Biochemist: What surface of the target does this binder cover? The target is a BZIP domain-containing protein from Adineta steineri, possibly just one domain of it, and the design is a 78-residue minibinder.

Target sequence: MGKRGRKPMKSDTNTRLEKSRESARQCRHRKKLRYEYLEELVSDREKAIVQLQQELERLRSICKQIDQHEELVSDREKAIVQLQQELERLRSICKQIDQHGMTNEIHQELIQWKNDPDITNLNH

Starting binder: MLEIVEEQIETLNELYDDFAELRERVEKEVKKGGPDAPGLRTLVKIIEHFIDAVDEQLKAAKKLKKEIEELEDDVDDD

Structural biologist: Its two helices lie along a helical stretch of the target, roughly Arg58 to Arg91, where hydrophobic side chains mingle with charged ones. The second also meets the target from Met102 to Asn123. All the structures and binding outcomes here are computed predictions, not measurements.

Biochemist: With the starting binder as our reference, what is the outcome of leucine in place of its Gly39 and glutamate in place of Ala53?

Structural biologist: A large reduction in predicted binding. Leu39 rests against target Met102 and His107. Ala53 touches target Leu122, while Glu53 also reaches Leu83 and Asn123. A charge between leucines may be costly, though either mutation could be responsible.

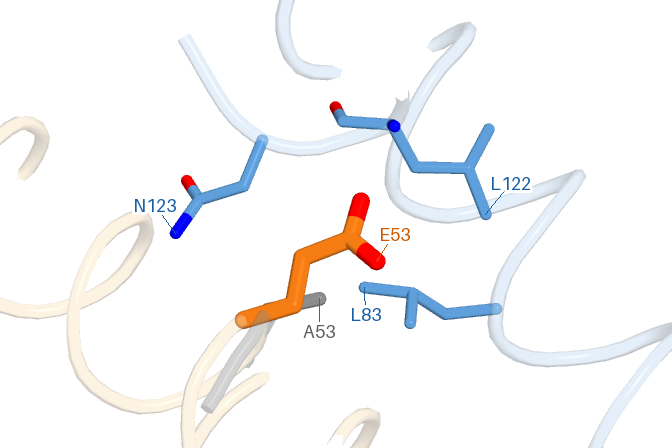
Glutamate (orange) in place of Ala53 (gray), with target Leu83, Leu122 and Asn123 in blue. Throughout, dashed lines are the polar contacts of just the one model drawn; the discussion ignores those that don't recur across predictions.

Biochemist: Do alanine in place of Pro38 and serine in place of Ala61 bring stronger binding?

Structural biologist: No, predicted binding weakens. Either residue at 38 only grazes target His107. Ala61 sits against target Arg76, and the more polar serine largely gives up that contact, which may explain the loss.

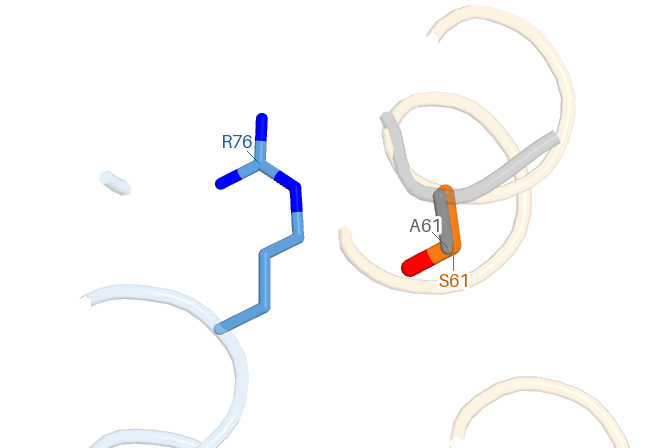
Serine in place of Ala61, with target Arg76.

Biochemist: Should the variant with glutamine in place of Glu67 and glutamate in place of Asp74 bind worse?

Structural biologist: No, it is predicted to bind better, and it becomes the reference. Position 67 loses its hydrogen bond to target His69, while 74 keeps a backbone hydrogen bond to target Arg58. These contacts don't explain the gain.

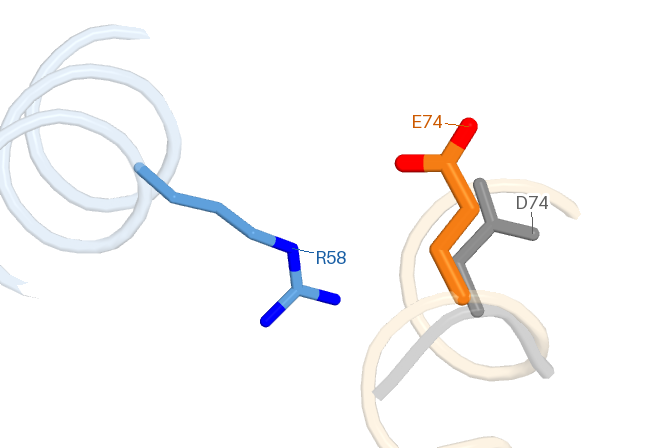
Glutamate in place of Asp74, with target Arg58.

Biochemist: What is the net effect of valine in place of Ile46 and tyrosine in place of Phe50?

Structural biologist: A net loss in modelled binding. Tyrosine hydrogen-bonds to target Glu86 and Trp113 but leaves Ile119 and Leu122, and the shorter valine no longer reaches target Leu110. The polar bonds may not repay the disturbed packing.

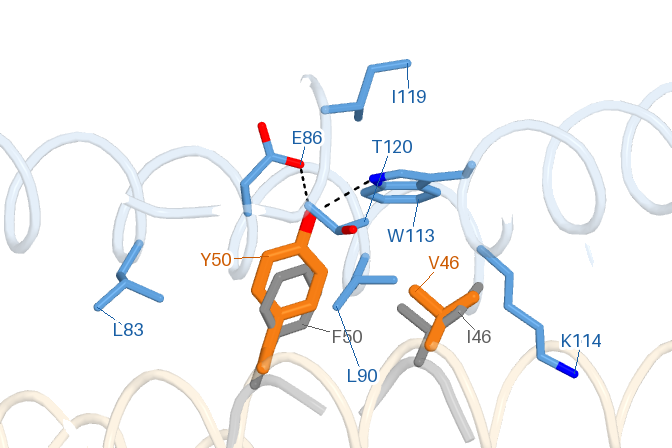
Tyrosine in place of Phe50 and valine in place of Ile46, with target Glu86, Trp113 and Lys114.

Biochemist: Do methionine in place of Gln8 and alanine in place of Val75 weaken or strengthen the grip?

Structural biologist: They weaken the predicted grip greatly, and the binder cannot be placed reliably. In the reference, Val75 makes little contact, whereas Gln8 hydrogen-bonds to target Glu77 and the Val73 backbone. Methionine lacks that amide, making it the likelier cause.

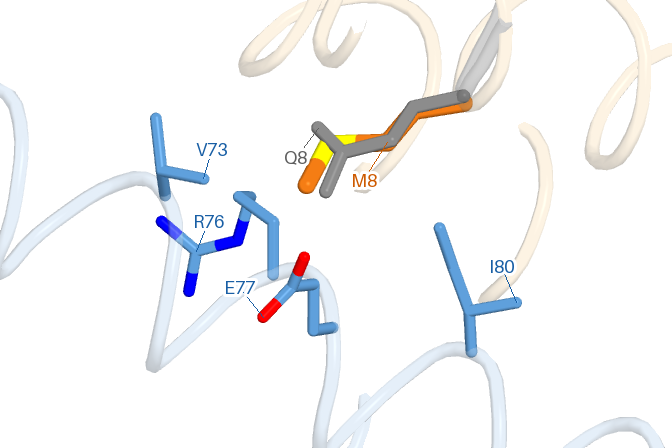
Methionine in place of Gln8, with target Val73, Arg76, Glu77 and Ile80.

Biochemist: What comes of leucine in place of Phe19 and threonine in place of Val75?

Structural biologist: No meaningful shift is predicted, so the reference stays. Leu19 keeps target Leu87 but loses Leu90, while Thr75 settles against target Ile62, perhaps compensating.

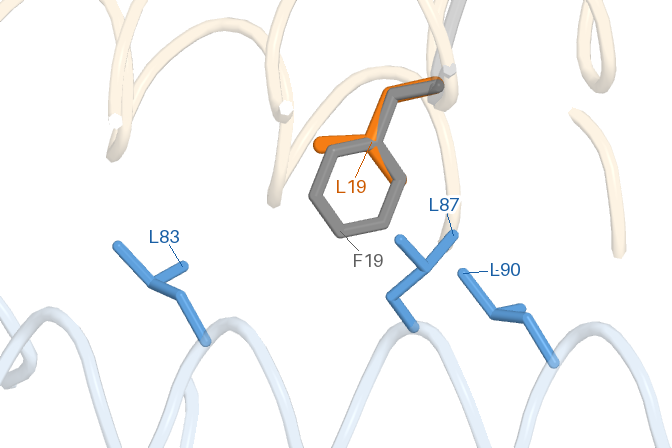
Leucine in place of Phe19, with target Leu83, Leu87 and Leu90.

Biochemist: Is binding stronger with phenylalanine in place of Met1 and asparagine in place of Gly39?

Structural biologist: No, it is predicted to be far weaker. In the reference, Met1 lies against target His69, Glu70 and Val73, and Gly39 only skims the target. The variant has no dependable bound arrangement, so its contacts can't tell us why.

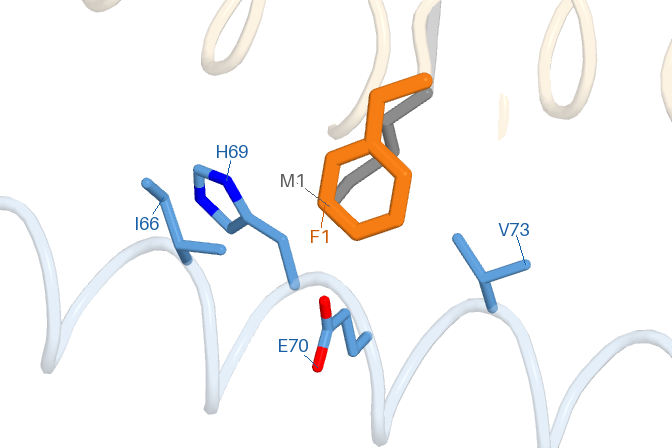
Phenylalanine in place of Met1, with target His69, Glu70 and Val73.

Biochemist: Should we expect worse binding from tryptophan in place of Leu15 and phenylalanine in place of Ala60?

Structural biologist: Yes, the prediction is far worse. Leu15 fits against target Leu83 and Gln84, and Ala60 brushes target Arg76. The bulky rings may crowd the interface, but where this variant sits is uncertain.

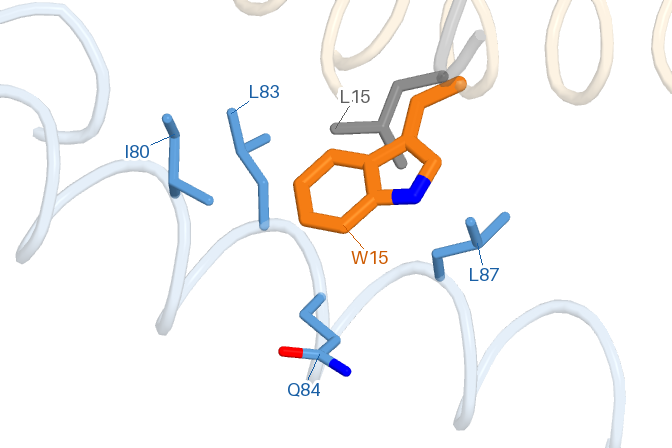
Tryptophan in place of Leu15, with target Leu83 and Gln84.

Biochemist: On balance, what do proline in place of Phe50 and asparagine in place of Asp78 do?

Structural biologist: They have no net predicted effect. Proline retains target Glu86 but loses Trp113, Ile119 and Leu122, and Asn78 trades a salt bridge with target Arg58 for simple contact. Proline also tends to disrupt helices, so this tolerance is unexplained.

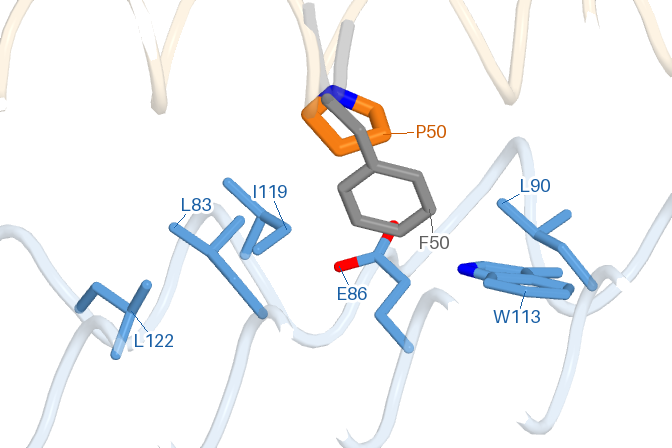
Proline in place of Phe50, with target Glu86, Trp113, Ile119 and Leu122.

Biochemist: Do serine in place of Glu56 and isoleucine in place of Leu71 loosen or tighten the hold?

Structural biologist: Neither, the modelled hold is essentially unchanged. Ser56 loses the hydrogen bond to target Asn123, and Ile71 keeps target Gln65 but not Ile62. Both lost contacts appear dispensable.

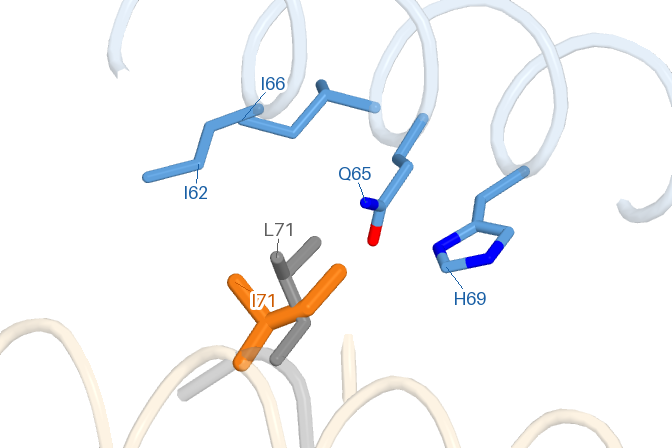
Isoleucine in place of Leu71, with target Ile62 and Gln65.

Biochemist: What is the outcome of aspartate in place of Gln8 and isoleucine in place of Phe19?

Structural biologist: A large predicted reduction. Asp8 loses glutamine's hydrogen bonds and puts a negative charge near target Glu77, which probably repels it. Ile19 also gives up most of the packing against target Leu87 and Leu90, so both may contribute.

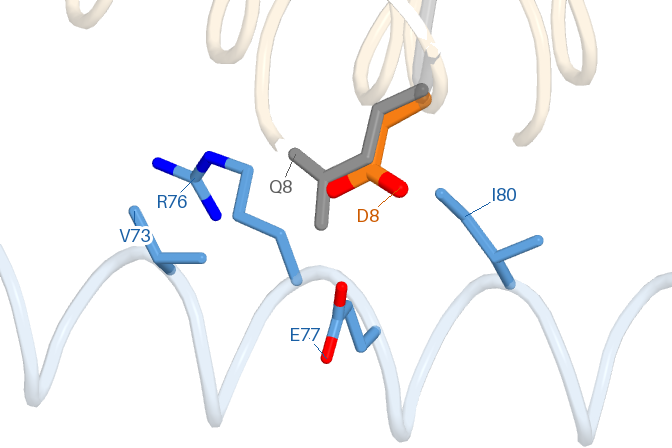
Aspartate in place of Gln8, with target Val73, Glu77 and Ile80.

Biochemist: Do aspartate in place of Phe19 and methionine in place of Gln57 improve binding?

Structural biologist: No, computed binding about matches the reference. Asp19 hardly reaches target Leu87 and Leu90. Met57 exchanges hydrogen bonds to target Arg76 and the Leu122 backbone for hydrophobic contact with Ala79 and Leu83, possibly offsetting that loss.

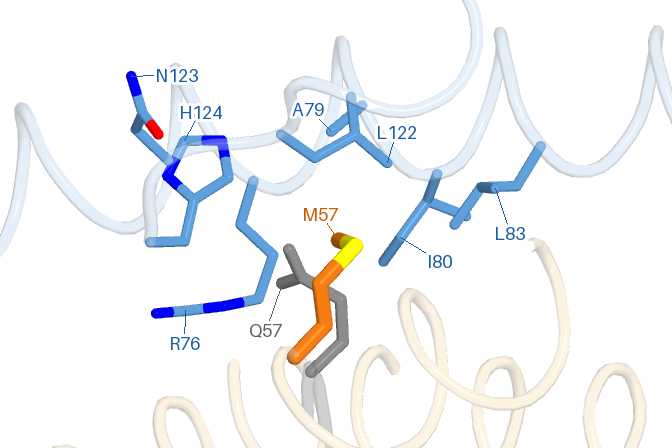
Methionine in place of Gln57, with target Arg76, Ala79, Leu83 and Leu122.

Biochemist: Should the variant with alanine in place of Phe50 and aspartate in place of Glu56 bind worse?

Structural biologist: No, about the same is expected. Alanine sheds the ring's contacts, including target Trp113 and Leu122, and Asp56 lets go of target Asn123. Again, neither original side chain seems essential.

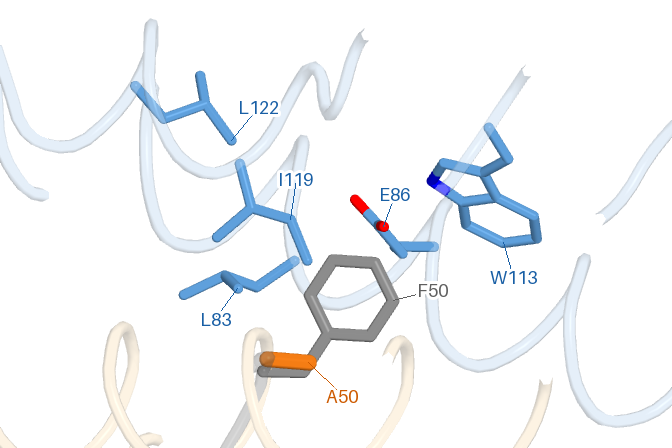
Alanine in place of Phe50, with target Leu83, Trp113 and Leu122.

Biochemist: What is the net effect of alanine in place of Phe19 and serine in place of Glu74?

Structural biologist: A predicted loss. Ser74 preserves the backbone hydrogen bond to target Arg58, while Ala19 withdraws from target Leu87 and Leu90. Yet the Asp19 variant loses that packing without penalty, so the accompanying mutations probably matter.

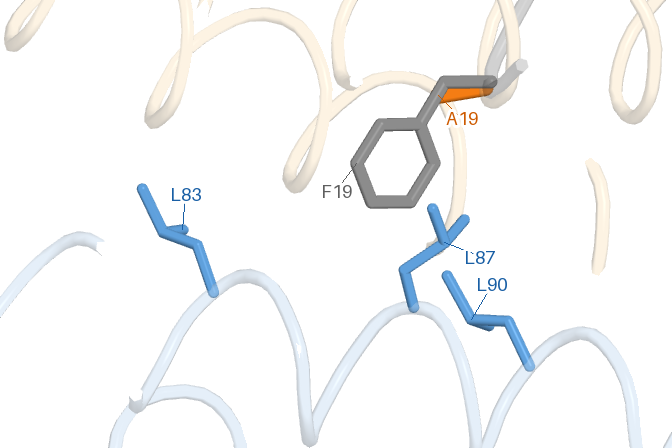
Alanine in place of Phe19, with target Leu87 and Leu90.

Biochemist: Do methionine in place of Gln8 and arginine in place of His49 weaken or strengthen binding?

Structural biologist: They are predicted to weaken it. Met8 touches the same target residues as glutamine, but without the hydrogen bonds, suggesting that packing alone is not enough. Arg49 may contribute too, since its hydrogen bond moves from the target backbone at Ile119 to Lys114.

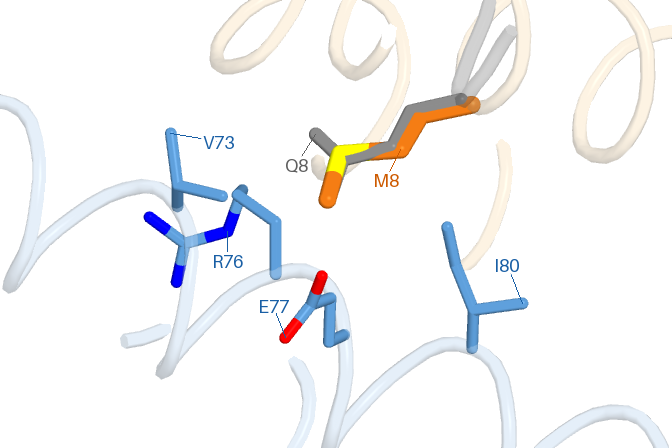
Methionine in place of Gln8, with target Val73, Arg76, Glu77 and Ile80.

Biochemist: What comes of alanine in place of Leu22 and asparagine in place of Gly39?

Structural biologist: A predicted improvement, and both are kept. Ala22 still touches target Leu90. Where glycine makes scant contact, Asn39 nestles against target Met102 and His107 and hydrogen-bonds to the histidine. That plausibly helps, though neither mutation is tested alone. It also points toward Phe1 as the trouble in the earlier Asn39 variant.

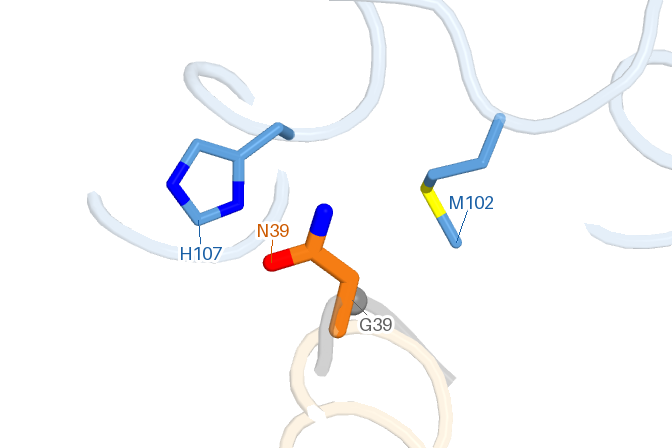
Asparagine in place of Gly39, with target Met102 and His107.

Biochemist: Which design is best overall?

Structural biologist: That one, carrying Ala22, Asn39, Gln67 and Glu74. It is predicted to bind far better than the start, with a confidently modelled interface.

Final binder: MLEIVEEQIETLNELYDDFAEARERVEKEVKKGGPDAPNLRTLVKIIEHFIDAVDEQLKAAKKLKKQIEELEDEVDDD

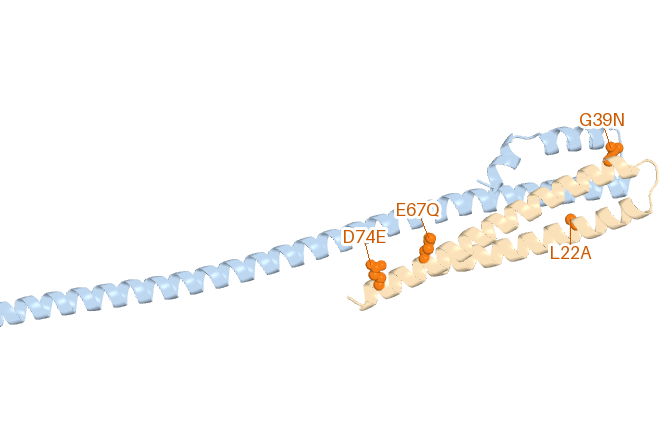
The final complex, with the target pale blue, the binder pale orange and the side chains that differ from the start as orange spheres.

Biochemist: So what does this target want from a binder?

Structural biologist: The predictions favor neutral amides at binder positions 8 and 39: glutamine bonding to target Glu77 and the Val73 backbone, and asparagine bonding to target His107, paired with a small Ala22. They also favor Gln67 with Glu74, for unclear reasons. Binder Met1, Leu15, Ile46, Ala53 and Ala61 supply nonpolar contacts that seem worth keeping, although each is only changed alongside another residue. Positions 50, 56, 71 and 78 look more forgiving, and 19 depends on context. The predictions argue against methionine or a negative charge at 8, large rings at 1 or at 15 and 60 together, and Leu39 combined with Glu53.